How does a small protein hold on to a helical surface that mixes oily side chains with charged ones? It has to cover nonpolar patches without leaving buried charges short of a partner, and it has to do so with a backbone that stays folded. Here the target is a MarR family transcriptional regulator from Xanthomonadales, and the binder has 78 residues. Nothing has been assayed: all structures and effects on binding are model predictions.

Target sequence: MNVSMEAPRTPQHDLVAMTAALRGALMQRVEQGIQSSGLESYYLYLVAKRLTFAGPQTAVVLSEQLRQNPLVIEDNLHRMLVKGMVTLEGDTWSITDTGRNALTAANDSGTEVLNDIRETIGAEACDQLVAGMRNALAALRRVA

Starting binder: VKSYKELFKDLKRVRSKDEFQDFLEELAENVDDDAKFFFEDFRDEAEEVLKGDFNEEIHEALIDLFLDFLDQLPFILF

Each variant is made from the baseline, the best design so far, and compared with it. Mutations always refer to the binder.

What does P74M/L77F do in the binder's C-terminal loop?

Prediction: Binding is greatly reduced. In the baseline, P74 rests against target Y42, while L77 only grazes target N107 and D108. The variant has no reliable pose. Losing proline's backbone constraint could unsettle the loop, though either mutation may be responsible.

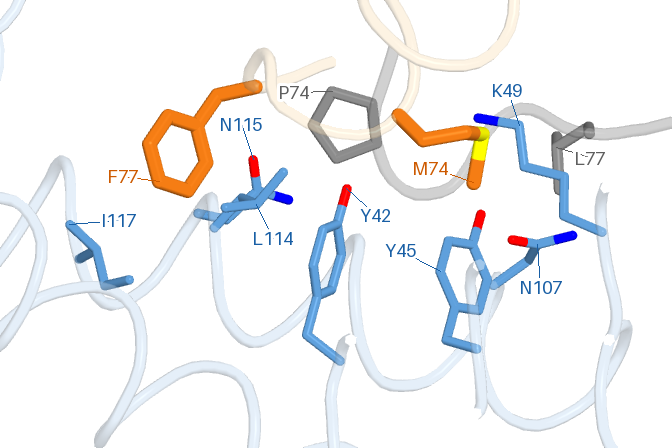
P74M/L77F overlaid on the baseline pose near target Y42, Y45 and N107, with old side chains gray, new ones orange and target residues blue. In every panel, a dashed line is a polar contact in that particular model; the text goes by what most predictions agree on, which may be fewer bonds.

How does D41I/L67E, in helices 3 and 4, compare?

Prediction: Binding is reduced. D41 forms a salt bridge with target R141, which isoleucine cannot do, and L67 lies against target R50 and F53, where glutamate is a poor substitute for a nonpolar surface. Both losses are plausible causes, but the variant's placement is uncertain.

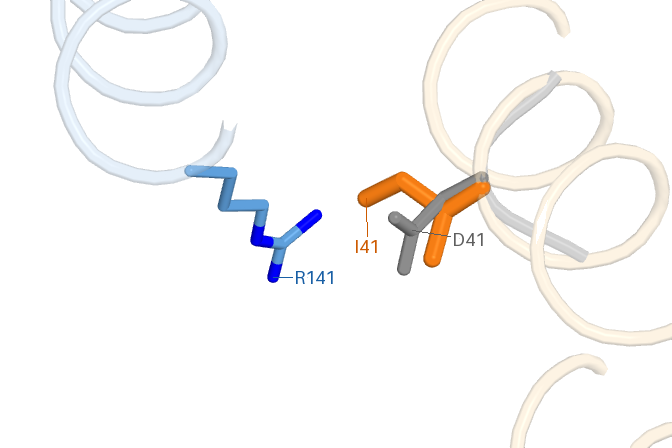
D41I overlaid on the baseline pose beside target R141.

What follows from K5M/L77K, in helix 1 and the terminal loop?

Prediction: Binding is greatly improved. K5 hardly reaches target F53, whereas M5 packs against both T52 and F53. K77 turns a glancing contact into a salt bridge with target D108, and binder D68 gains another with target R67. Each new side chain appears to suit its surroundings, so the credit cannot be divided. This becomes the baseline.

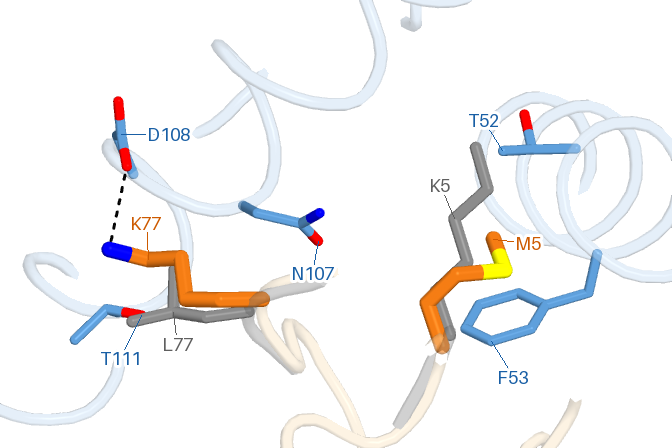
K5M/L77K with target T52, F53, N107 and D108.

What about D44L/F75I, in helix 3 and the loop?

Prediction: A large reduction in binding follows, with no dependable pose. D44 has no lasting target contact, but F75 sits in a pocket lined by target V30, I34, Y42, Y45, N107, G110 and L114. A shorter, branched isoleucine probably cannot fill the space that the ring occupies.

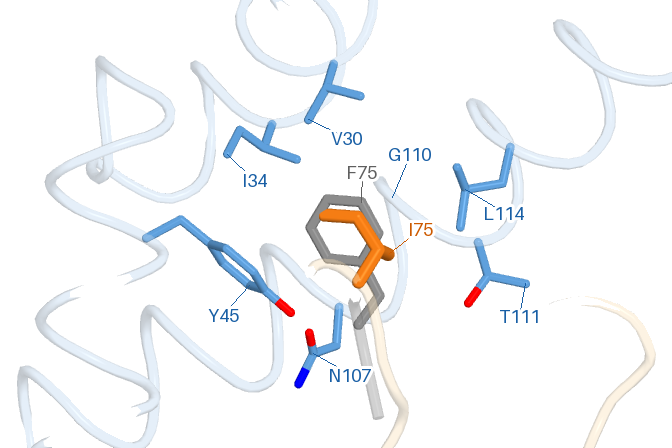
F75I among target V30, I34, Y45 and L114.

How does the binder respond to D71S/P74L, in helix 4 and the loop?

Prediction: Binding is sharply reduced. Serine lacks the charge that pairs D71 with target R50, and leucine replaces the proline, which in this baseline touches target L114. Either could matter, and the model cannot place the variant with confidence.

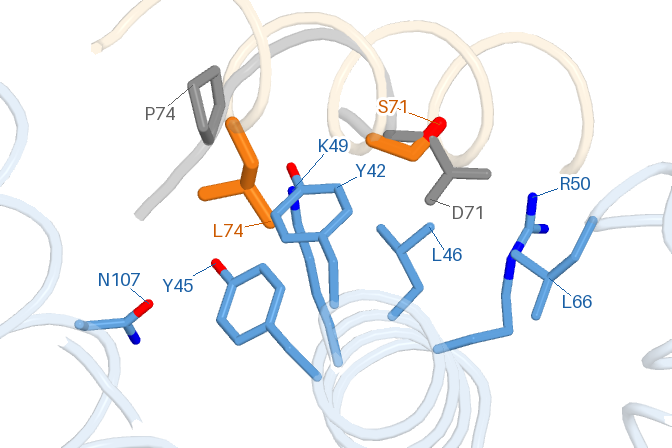
D71S/P74L overlaid on the baseline pose near target Y42, K49 and R50.

What is the effect of F75Y/I76V, at adjacent loop positions?

Prediction: Binding is greatly reduced, and the pose is unresolved. Tyrosine adds a hydroxyl that may be hard to accommodate in the largely nonpolar F75 pocket. Valine trims I76, which packs against target K49 and F53 and makes a backbone hydrogen bond to N107. Chemically modest changes can evidently be costly here.

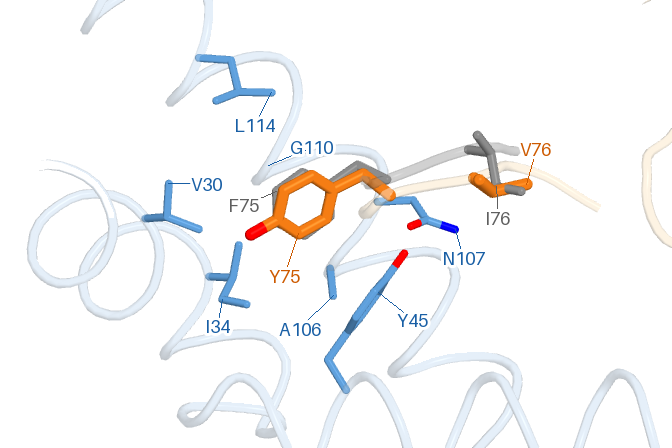
F75Y/I76V near target V30, I34, Y45 and N107.

What happens with methionines in helix 4 and the loop, D68M/F75M?

Prediction: Binding is reduced. M68 merely brushes target R50 and R67, where aspartate makes two salt bridges. M75 keeps the backbone hydrogen bond to target Y45 and packs against Y45, G110 and L114, but loses V30, I34, Y42 and N107. The flexible chain seems to be only a partial replacement for the ring.

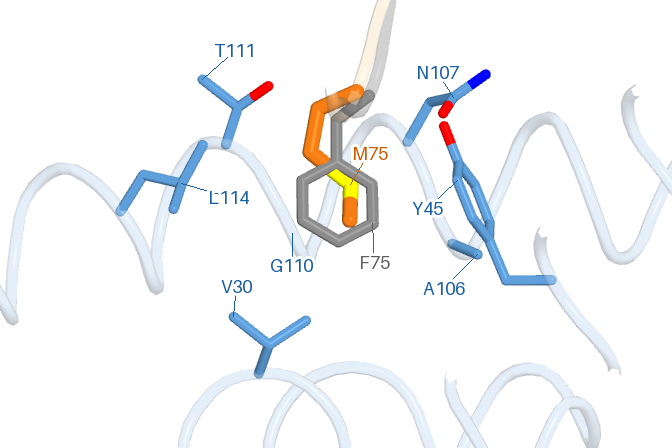
F75M near target V30, Y45, G110 and L114.

How does the loop take P74I/F75V?

Prediction: The reduction in binding is large. I74 makes a backbone hydrogen bond to target Y45, in place of proline's contact with L114. V75 reaches only target N107, G110 and L114, leaving much of the pocket untouched. Nonpolar character alone is apparently insufficient without the right size and shape.

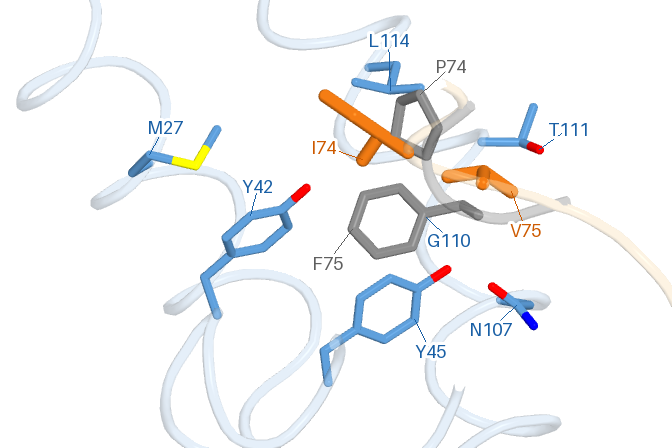
P74I/F75V near target Y42, Y45, N107 and L114.

What comes of D41E/E60K, in helices 3 and 4?

Prediction: Binding is improved. In the current baseline, D41 no longer holds a steady target contact. Glutamate, one methylene longer, packs against target R141 and restores the salt bridge. Its reach is the likely explanation, although E60K, which makes no steady contact before or after, could contribute indirectly. Both mutations join the baseline.

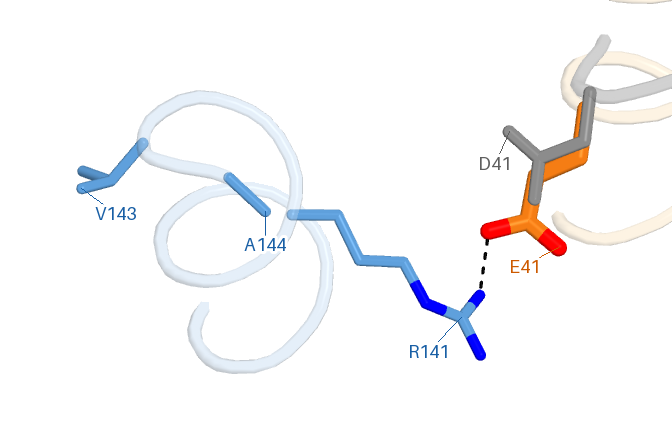
D41E beside target R141, V143 and A144.

What does D34P/L70Q do to the same two helices?

Prediction: Binding is greatly reduced. Q70 preserves leucine's contact with target F53 and its backbone hydrogen bond to K49, while P34 gives up only a faint contact with R134. Elsewhere, binder F37 loses target A138, K77 loses N107, and P74 shifts from L114 to Y42. These changes hardly explain so large a drop; proline may strain helix 3, or glutamine may suit the aromatic neighbor poorly.

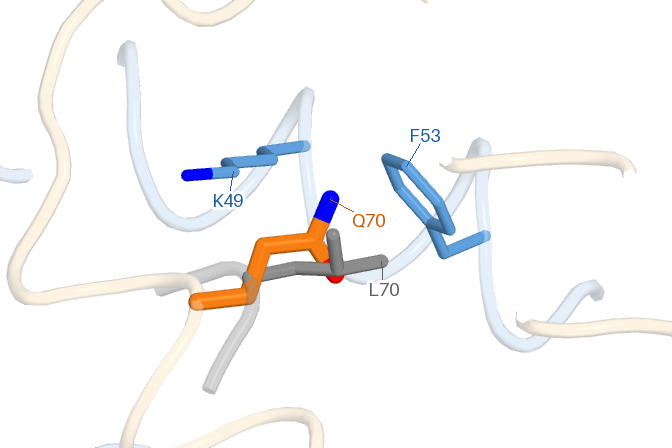
L70Q beside target K49 and F53.

How does M5W/L70D, in helices 1 and 4, fare?

Prediction: Binding is steeply reduced, and no trustworthy pose emerges. Both original residues pack against target F53, with M5 also touching T52. Tryptophan may crowd this patch, while aspartate would bring a charge against the ring.

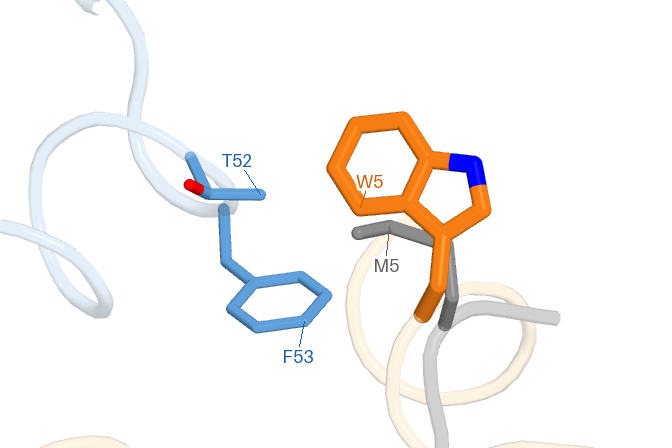
M5W beside target T52 and F53.

What results from F8Y/L67F, also in helices 1 and 4?

Prediction: Binding is reduced. Y8 retains target F53, F67 retains R50, and both add A54. Binder F78 also gains target K49. However, D68 loses its salt bridge to target R50, and P74 and F75 lose L114 and A106, respectively. The added bulk may buy local contacts at the expense of the wider fit.

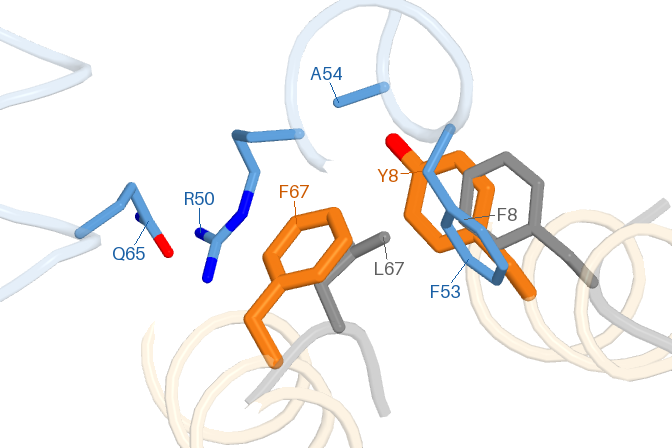
F8Y/L67F with target R50, F53 and A54.

What about D71N/L73F, where helix 4 meets the loop?

Prediction: Binding is greatly reduced. Neutral N71 loses the salt bridge to target R50 and only skims its surroundings, while F73 keeps leucine's backbone hydrogen bond to K49. Binder P74 moves from target L114 to Y42, and K77 loses N107. A new bridge from binder D34 to target R134 does not compensate. Together with D71S, this suggests that the charge at 71 matters.

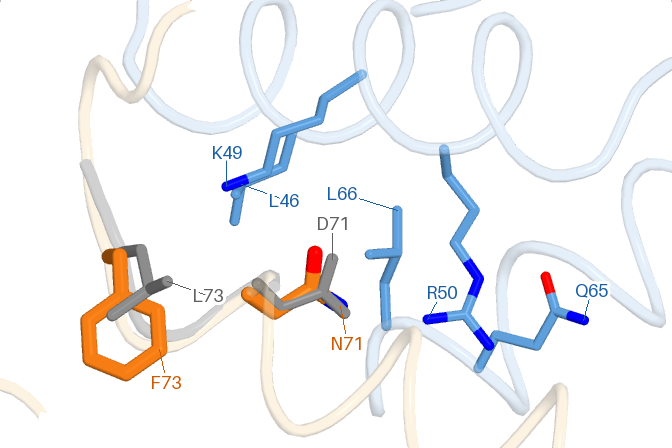
D71N/L73F near target L46, K49, R50 and L66.

How does helix 4 respond to L67T/L70W?

Prediction: Here binding is heavily reduced, leaving no credible pose. L67 lies along target R50, and L70 against F53. Threonine offers less nonpolar surface and favors helices less, while tryptophan needs much more room; either could disturb the helix's seating.

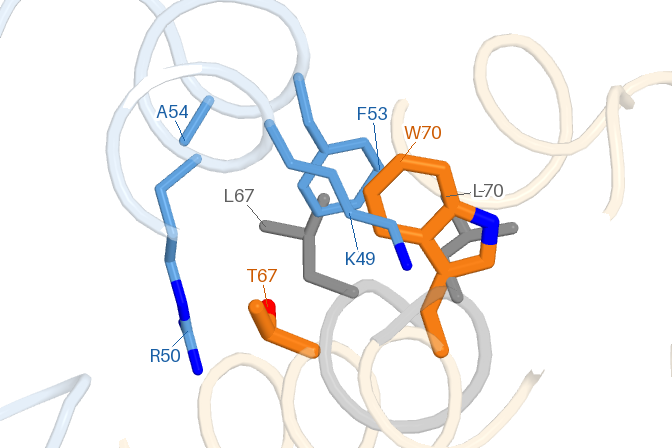
L67T/L70W near target K49, R50, F53 and A54.

What follows from D34N/F78I, in helix 3 and at the C-terminus?

Prediction: Binding is improved. N34, like aspartate, only grazes target R134. I78 keeps phenylalanine's contacts with target F53 and L103 but drops T52, and binder K77 loses target N107. The contacts do not explain the gain, though a smaller terminal side chain may fit more comfortably. Both mutations are carried into the baseline.

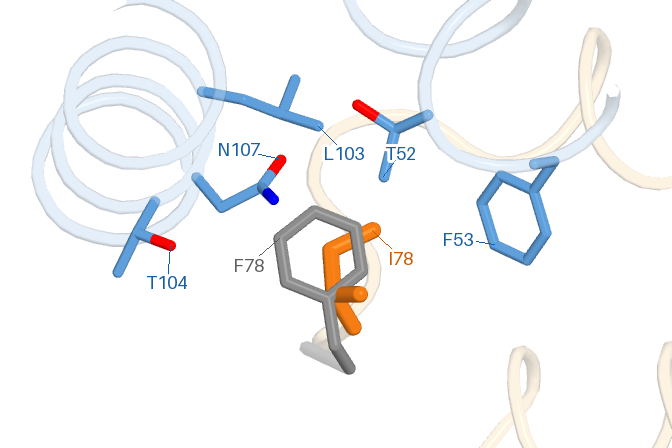
F78I near target T52, F53 and L103.

What is the effect of D33P/P74Q, in helix 3 and the loop?

Prediction: Binding is greatly reduced, with the pose left in doubt. D33 makes a backbone hydrogen bond to target R134, which proline could disrupt. P74 now only brushes target Y42, Y45 and L114, so any cost of replacing it probably lies in the loop's shape.

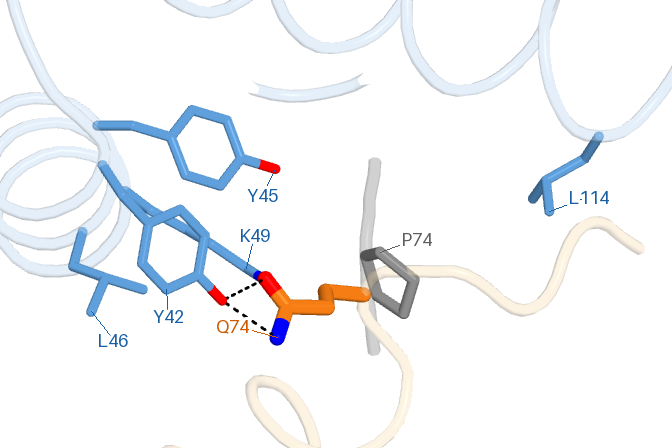
P74Q near target Y42, Y45 and L114.

How does Y4W/P74E, in helix 1 and the loop, compare?

Prediction: The reduction in binding is again large. W4 packs against target F53 as tyrosine does. E74 trades proline's light contacts for packing against target K49, while binder F75 loses target Y42 and I76 loses F53. This suggests that the loop slips without its proline, although the tryptophan may contribute.

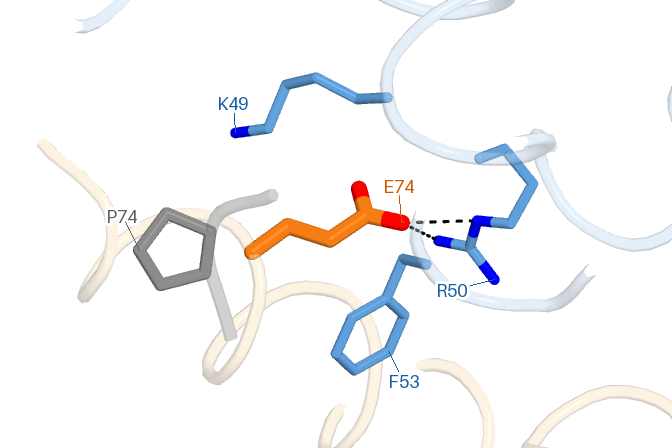
P74E near target K49, R50 and F53, with the baseline binder overlaid on the variant's pose.

What comes of D68E/I76T, in helix 4 and the loop?

Prediction: Binding is reduced. E68 keeps the salt bridge to target R67 but loses R50. T76 retains target F53 and N107 and adds hydrogen bonds to Y45 and K49. Binder P74 and I78 also gain contacts, but F75 loses its backbone hydrogen bond to target Y45. The new interactions apparently fail to repay those displaced.

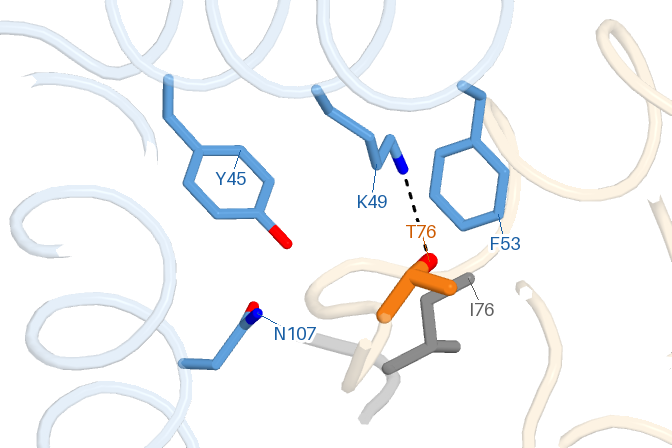
I76T among target Y45, K49, F53 and N107.

The best design overall carries K5M/D34N/D41E/E60K/L77K/F78I. Its predicted binding is greatly improved over the start, and its interface is modelled with confidence.

Final binder: VKSYMELFKDLKRVRSKDEFQDFLEELAENVDDNAKFFFEEFRDEAEEVLKGDFNEEIHKALIDLFLDFLDQLPFIKI

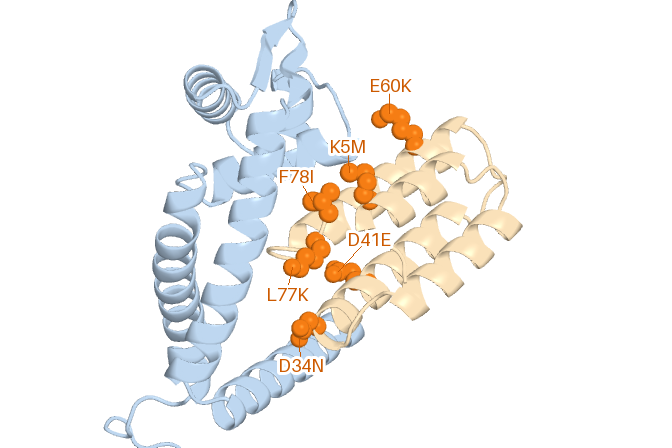
The final complex, with the target pale blue, the binder pale orange and side chains that differ from the start as orange spheres.

Since every variant changes two positions, preferences for single residues remain inferences. The predictions favor phenylalanine at binder position 75, filling the pocket between target V30, I34, Y45 and L114, with proline before it. They favor nonpolar cover for target F53 from binder Y4, M5, F8, L70, I76 and I78, with L67 along target R50 and F37 against target L137, A138 and R141. Backbone hydrogen bonds to target Y45, K49, N107 and R134 complete the modelled fit.

Around these patches, the predictions favor opposite charges with the right reach: binder D68 for target R50 and R67, D71 for R50, E41 for R141, and K77 for D108. They argue against replacing P74, shrinking or hydroxylating F75, neutralizing those acids, and putting bulkier or more polar side chains around target F53.